The starting design is a 90-residue helical minibinder modelled against a secreted protein/lipoprotein from Frankiaceae, and the target sequence may be just one domain of that protein. All structures and binding effects here are computed, so experiments could tell a different story.

Target: MAPVGAATLAAYRGMWEDWVALAATGDYQNPRLANHASGRALSLIYKAIYKDRAAGLHSEGRPVLSPKIVAMTPESSPDRATVSDCVDTSPWVSVRSTGERQADSPSGRHAVQALAVLGNGMWKVDQLVIQDLGTC

Starting binder: EMSEEYLKFLDSPDFDKFPELFREFVKTDPGSKKFIKKIKNAKSPEEVKEITLKEFKKEVPEAYEIVKNMSPKELKGLMFFAIAKAEASQ

The predicted pose of the binder on its target:
Amino acid sequence: MAPVGAATLAAYRGMWEDWVALAATGDYQNPRLANHASGRALSLIYKAIYKDRAAGLHSEGRPVLSPKIVAMTPESSPDRATVSDCVDTSPWVSVRSTGERQADSPSGRHAVQALAVLGNGMWKVDQLVIQDLGTC
Amino acid sequence: EMSEEYLKFLDSPDFDKFPELFREFVKTDPGSKKFIKKIKNAKSPEEVKEITLKEFKKEVPEAYEIVKNMSPKELKGLMFFAIAKAEASQ
């Protein structure tokens, strides 16, 4: 895999790591949200963490990722990349402050598409689509 | 702690619109850097709301109308999100 592709996937994985860390404490105000995300992807993550926190939930564990680069543009000096993933959320669970697991939470595999953008020497996920359970 | 009204806001067109209004303010108004510094240094959610509403009523009236009735806690969260989003896009 070319070095630019490795950097892109590292940013994509970093976005999930940031999300996992902040969802663990419900810390929706933390600027870490934007370390590997921008645009609509950042908006999606903010809403997700806020909504869980508002419901009295936090997250434990982490999803299993299997991302790949689908395309990079322009070919000679890429500044945009499409990432495809099949994210398994089974080990990433919502938990009430009492320790009770959120019953009947949908969990399993979701097809994911991400648009990563290079700006100021840094890759960030700018758009993120998480499809329904069972799409991969 | 969190209002149903704010949850509805998160799913509304205004949640998309507000960060764009703020980004335009940051891009075009030289006073926005000082405003951001004041927000980051505010001592309480109440101070965040006071600073934000004063600035937006004068400089970004459409954004003011969107947020004027939010609780201090909700507005603090939204402002930190909007600042992070604006800074992430350079």
């Amino acid at each position: 895999m070319a070095p630019v592709g490795a950097a892109t996937l590292a940013a994509y994985r970093g976005m999930w790591e940031d999300w996992v860390a902040l969802a663990a404490t419900g810390d929706y105000q933390n600027p870490r949200l934007a370390n590997h995300a921008s645009g609509r992807a950042l908006s999606l993550i903010y809403k997700a963490i806020y909504k869980d926190r508002a419901a009295g939930l936090h997250s434990e564990g982490r999803p299993v990722l299997s991302p790949k680069i689908v395309a990079m543009t322009p070919e000679s000096s890429p500044d945009r990349a499409t990432v495809s993933d099949c994210v398994d959320t089974s080990p990433w669970v919502s938990v009430r402050s009492t320790g009770e697991r959120q019953a009947d939470s949908p969990s399993g595999r979701h097809a994911v598409q991400a648009l990563a953008v290079l700006g100021n020497g840094m890759w960030k996920v700018d758009q993120l689509v998480i499809q329904d359970l069972g799409t991969c | 702690e969190m209002s149903e009204e704010y949850l509805k806001f998160l799913d509304s067109p205004d949640f998309d619109k507000f960060p764009e209004l703020f980004r335009e303010f940051v891009k075009t108004d030289p006073g926005s850097k000082k405003f951001i510094k004041k927000i980051k240094n505010a001592k309480s959610p109440e101070e965040v709301k006071e600073i934000t509403l004063k600035e937006f009523k004068k400089e970004v009236p459409e954004a003011y109308e969107i947020v004027k009735n939010m609780s201090p806690k909700e507005l603090k969260g939204l402002m930190f999100f909007a600042i992070a989003k604006a800074e992430a896009s350079q």

The binder lies along a mostly helical face of the target. At one end, its M2 and the helix 1 residues Y6, L7 and L10 gather around target Y50, while its D11 forms a salt bridge with target K51. In the middle, binder F15 (helix 2) and F81 (helix 6) both meet target Y46. Helix 6 then continues toward the target loop containing S38 and G39.

The first mutant is K85H, and in the starting design this replacement is predicted to favor binding. On helix 6, the lysine rests against target G39 and L42 and hydrogen-bonds to S43. Histidine keeps the packing but drops that bond, and binder K76 loses touch with target Q29. These changes don't explain the gain, although later models show H85 hydrogen-bonding to the backbone of G39. The mutant becomes the parent, meaning the best design so far and the one that receives the next replacement.

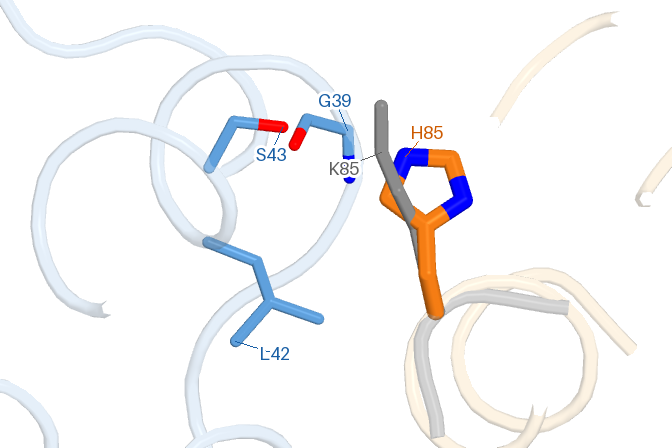
K85H beside target G39, L42 and S43, with the old side chain in gray, the new one in orange and target residues in blue. These views use one predicted model apiece and draw its polar contacts as dashes; some don't hold up in repeat predictions, and the text doesn't count them.

In the G77A mutant, the modelled interaction is strengthened. The glycine, in helix 6, only grazes target Y28, Q29 and Y46, and alanine likewise just brushes Q29 and Y46. The gains appear elsewhere: binder Y6 now packs against target Y46, and binder S3 and A88 make backbone hydrogen bonds to target Y50 and K124, respectively. Alanine favors a helix more than glycine does, so it may help by steadying helix 6. The parent is now G77A/K85H.

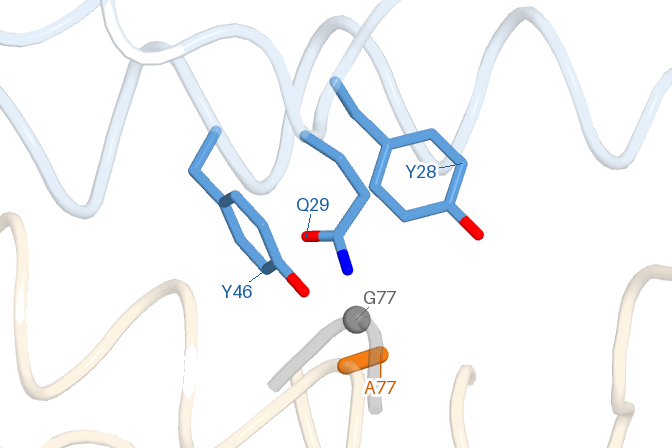
G77A with target Y28, Q29 and Y46.

Mutant A88F is predicted to lower affinity sharply. Near the end of helix 6, A88 sits against target S38 while its backbone bonds to K124. Phenylalanine reaches further, adding packing with target V117, G119 and K124, but the hydrogen bond goes. So do the contacts that binder S3 and Y6 just gained, which suggests that fitting the ring in shifts the whole binder.

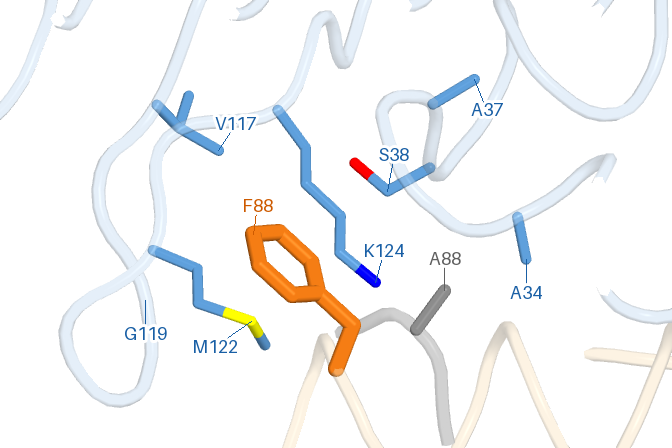
A88F with nearby target residues including S38, V117, G119 and K124.

Placed in the parent, H85V looks strongly unfavorable to binding in the model. Histidine packs against target G39 and L42 and bonds to the G39 backbone, whereas valine retains only L42. Binder A88 also slips off target S38. A short, nonpolar side chain cannot make that hydrogen bond and probably lacks the reach to hold helix 6 against the loop.

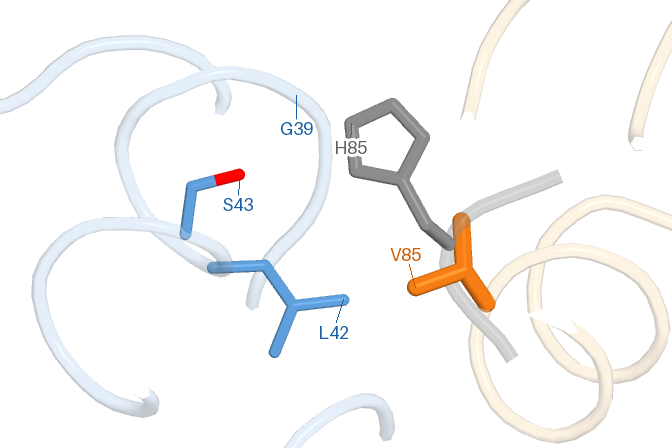
H85V with target G39, L42 and S43.

With L7F, the predicted interaction is weakened. This helix 1 leucine lies against target Y50 and K51. Phenylalanine keeps both and adds A54, but neighboring binder Y6 stops packing against target Y46. The larger ring may buy its extra contact by disturbing the fit next door.

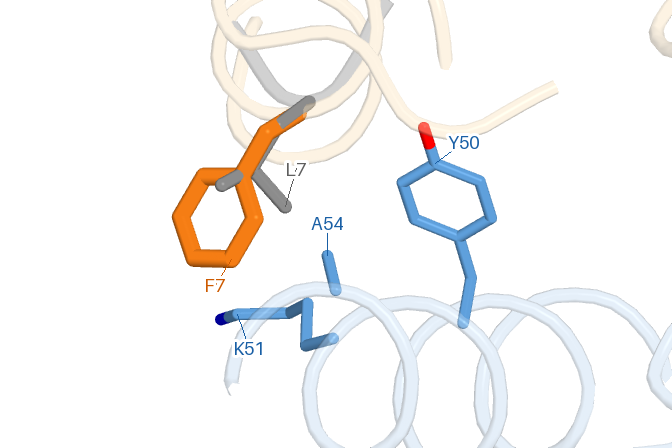
L7F with target Y50, K51 and A54.

Mutant A88L comes out with much lower computed affinity. Leucine preserves the backbone bond to target K124 but gives up alanine's contact with S38. At the far end, binder S3 loses its bond to target Y50, and binder Y6 its packing with target Y46. Keeping the K124 bond is apparently not enough.

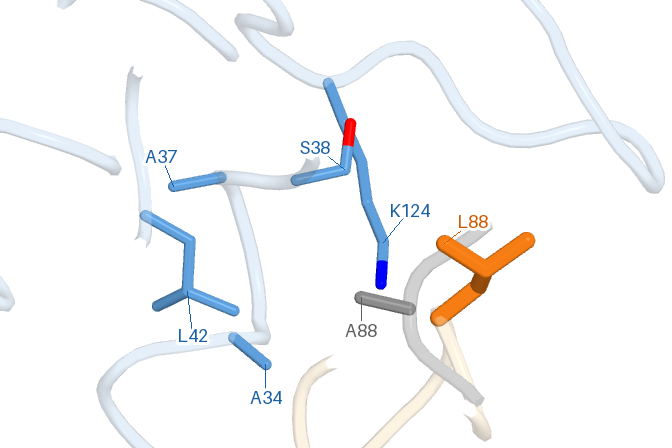
A88L with target A34, A37, S38, L42 and K124.

The double replacement A88Q/Q90L is predicted to be very unfavorable to binding. Glutamine at 88 touches target A34 in place of S38 and K124. At the binder's C-terminus, leucine keeps the bond that Q90 makes to target N120, as a backbone interaction allows. Binder M2, S3 and Y6 also lose contacts. Position 88 is the likelier cause, though this mutant cannot separate the two.

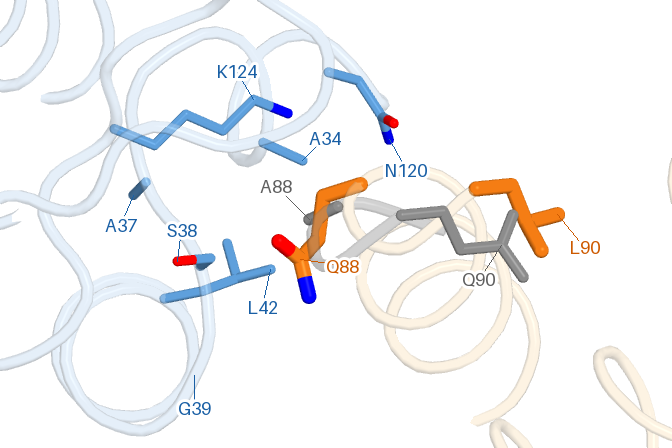
A88Q/Q90L with target residues including A34, S38, N120 and K124.

In the F15H mutant, the modelled interaction is greatly weakened. In the parent, this helix 2 phenylalanine covers target S43 and Y46, while histidine touches only K47. Binder L10 also trades its packing against K47 for a backbone hydrogen bond. The smaller, more polar ring seems a poor substitute for covering the target's tyrosine.

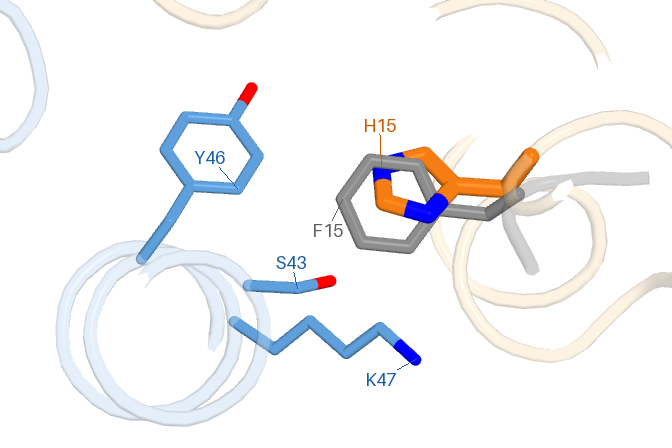
F15H with target S43, Y46 and K47.

Mutant A88D is expected to lose a great deal of affinity. An acid near target K124 might look attractive, but no salt bridge forms in the model. Aspartate simply leans on target A34 and K124, and alanine's S38 contact and backbone bond both disappear. A nearby opposite charge does not guarantee a usable geometry.

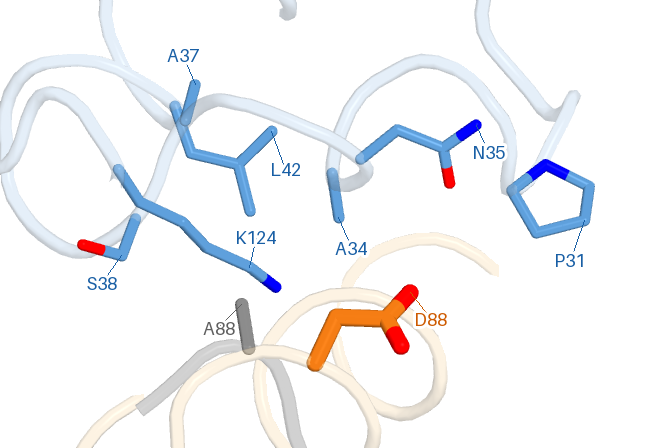
A88D with target residues including A34, S38 and K124.

Introducing L10K into the parent appears highly unfavorable to predicted binding. From helix 1, the leucine nestles among target Y46, K47 and Y50. The lysine mutant cannot be placed reliably on the target, so there are no new contacts to interpret. Plausibly, a positive charge is costly between two aromatic rings and beside another lysine.

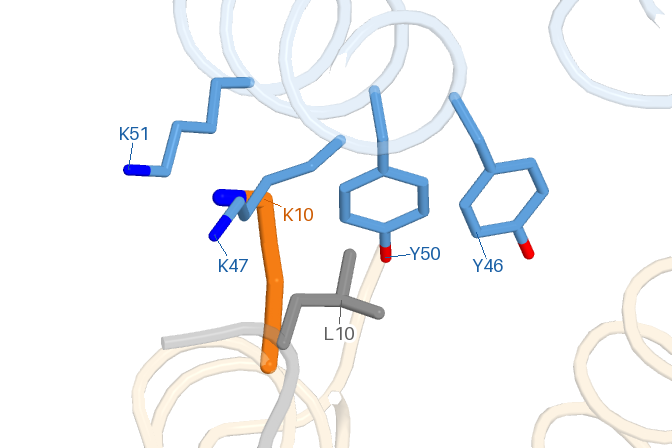
L10K overlaid on the parent's pose, with target Y46, K47, Y50 and K51.

In the F80H mutant, the computed interaction is about preserved. This helix 6 phenylalanine only skims target Q29 in the parent, and histidine makes no consistent contact with the target. There seems to be little to lose by removing the phenyl ring, but with no clear gain, the parent stays as it is.

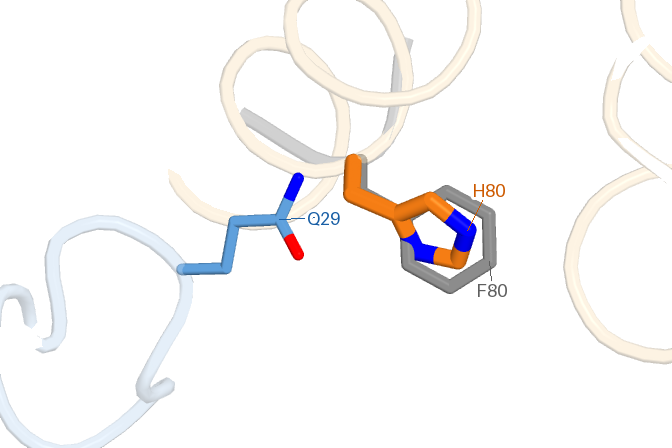
F80H with target Q29.

Mutant F15Y is predicted to lower affinity. Tyrosine keeps the packing against target S43 and Y46, adds K47 and hydrogen-bonds to the S43 backbone. Meanwhile, binder M2 leaves target Y28, and binder S3 and Y6 lose their Y50 bond and Y46 packing. Accommodating the hydroxyl may cost more at the binder's N-terminal end than it earns locally.

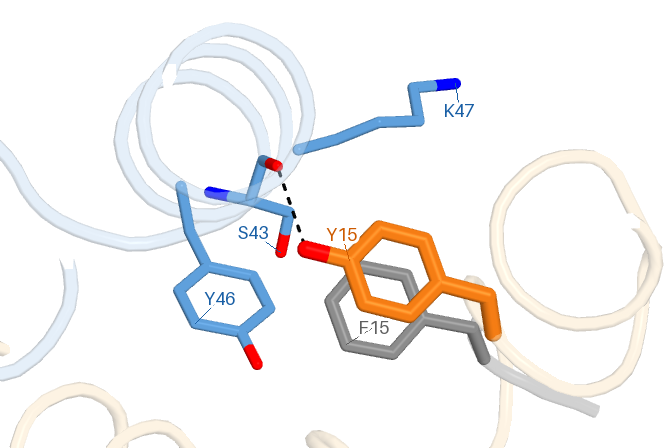
F15Y with target S43, Y46 and K47.

In the model, A88T looks strongly unfavorable to binding. Threonine keeps target S38 and adds packing with A34 and K124, but loses the backbone bond to K124. No contacts are lost elsewhere, so the trouble appears local. Since aromatic, aliphatic, polar and acidic replacements all fare badly here, the simplest inference is that there is little room for anything larger than alanine.

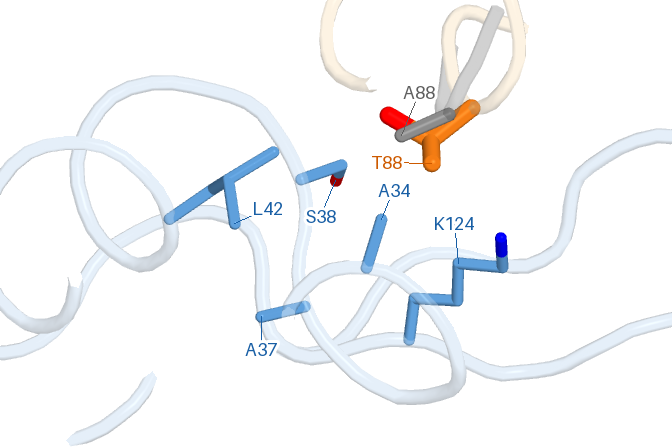
A88T with target A34, A37, S38, L42 and K124.

With L10Q, the predicted interaction is severely weakened. Leucine's packing against target Y46, K47 and Y50 again gives way to a model with no trustworthy binding arrangement. Glutamine is neutral, so charge alone cannot account for both results at this position. The shared problem is more likely the loss of a hydrophobic side chain between the tyrosines.

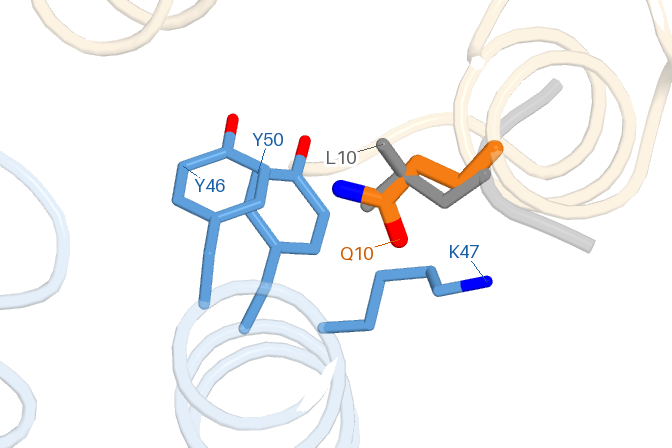
L10Q with target Y46, K47 and Y50.

Mutant Y6V/A88Y has far lower predicted affinity. In the parent, Y6 hydrogen-bonds to target Y46 and packs against Y46 and Y50, while A88 meets target S38 and K124. The mutant's placement is too uncertain to assign contacts. Valine removes the ring and hydroxyl at one end, and tyrosine adds bulk at the other, so either or both could be responsible.

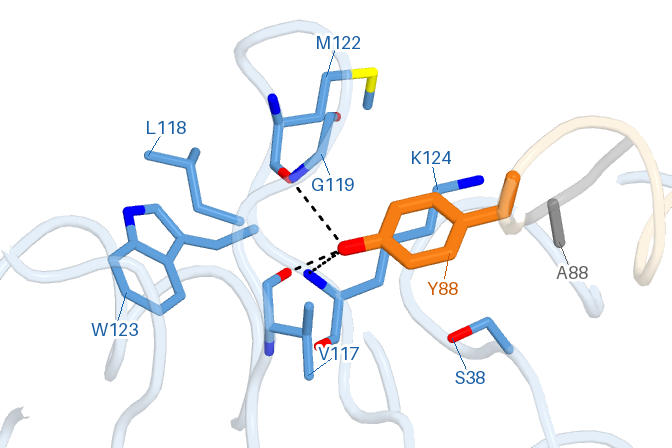
The A88Y replacement with target residues including S38, V117, G119 and K124.

Added to the parent, P19L/F80K is predicted to favor binding. At position 19 in helix 2, leucine only brushes target S43, just as proline does. Lysine at 80 packs against target Q29, which phenylalanine merely skims. Removing proline may steady helix 2, and a flexible, polar side chain may suit the edge near Q29, but neither replacement is tested alone. Both are carried into the new parent.

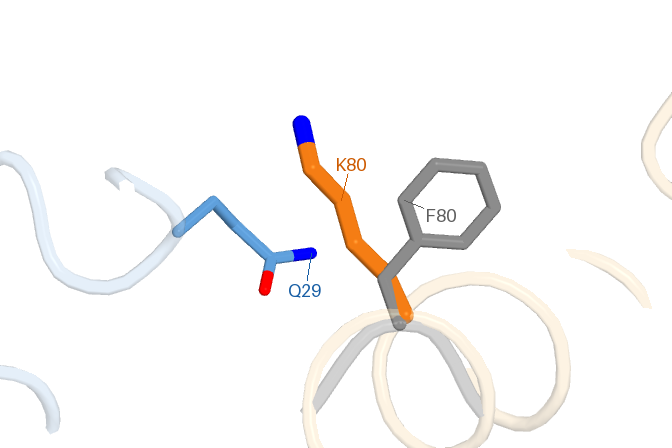
The F80K replacement with target Q29.

In the L19Y/F81L mutant, the modelled interaction is much weaker. Position 19 remains marginal, with tyrosine grazing target G39 instead of S43. On helix 6, F81 spans target L42, S43 and Y46, whereas leucine reaches only Y46. Binder M2 also leaves target R53 and A54, and binder S3 loses its bond to target Y50. The reduced coverage at 81 is the obvious suspect, though Y19 may contribute.

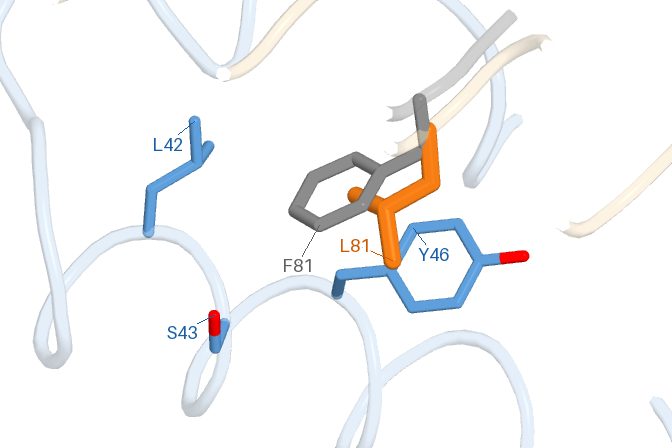
The F81L replacement with target L42, S43 and Y46.

Mutant F81A is predicted to cut affinity steeply. Alanine keeps a contact with target Y46 but abandons L42 and S43. New polar contacts, from binder D16 to target S43 and K47 and from the binder A77 backbone to target Q29, do not compensate. This time position 81 is changed alone, which supports the idea that its broad ring anchors the middle of the interface.

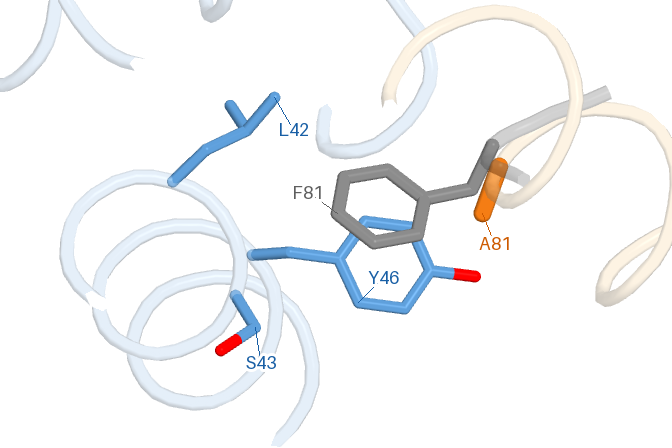
F81A with target L42, S43 and Y46.

The best design overall is P19L/G77A/F80K/K85H. It is predicted to bind far better than the starting design, and its interface is modelled with confidence.

Final binder: EMSEEYLKFLDSPDFDKFLELFREFVKTDPGSKKFIKKIKNAKSPEEVKEITLKEFKKEVPEAYEIVKNMSPKELKALMKFAIAHAEASQ

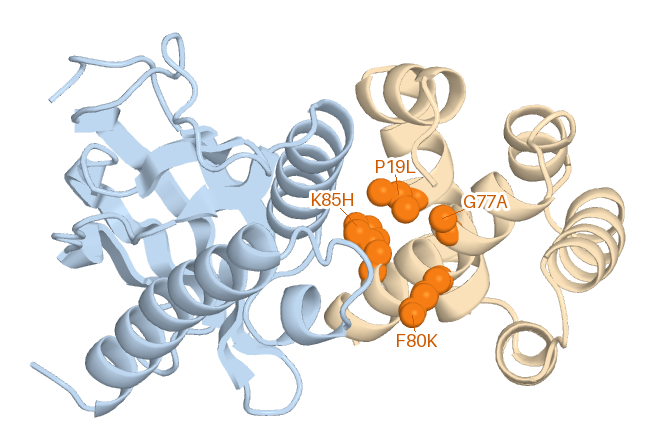
The final complex, with the target in pale blue, the binder in pale orange and the side chains of P19L, G77A, F80K and K85H as orange spheres.

For this target, the predictions favor hydrophobic coverage of the helical stretch carrying L42, Y46 and Y50. On the binder, that means leucine at 10 and phenylalanine at 15 and 81, with leucine preferred to phenylalanine at 7. Binder M2 and Y6 complete the patch in the model, and binder D11 and D16 form salt bridges with target K51 and R40, though none of these is tested individually.

Along binder helix 6, the predictions prefer alanine to glycine at 77, histidine at 85 within reach of the target G39 backbone, and a small alanine at 88 beside target S38 and K124. Positions 19 and 80 look more adaptable, with leucine and lysine favored as a pair. The changes to avoid, going by these models, are polar side chains at 10, more polar rings at 15, smaller side chains at 81, valine at 85 and added bulk at 88, even where the replacement makes new contacts.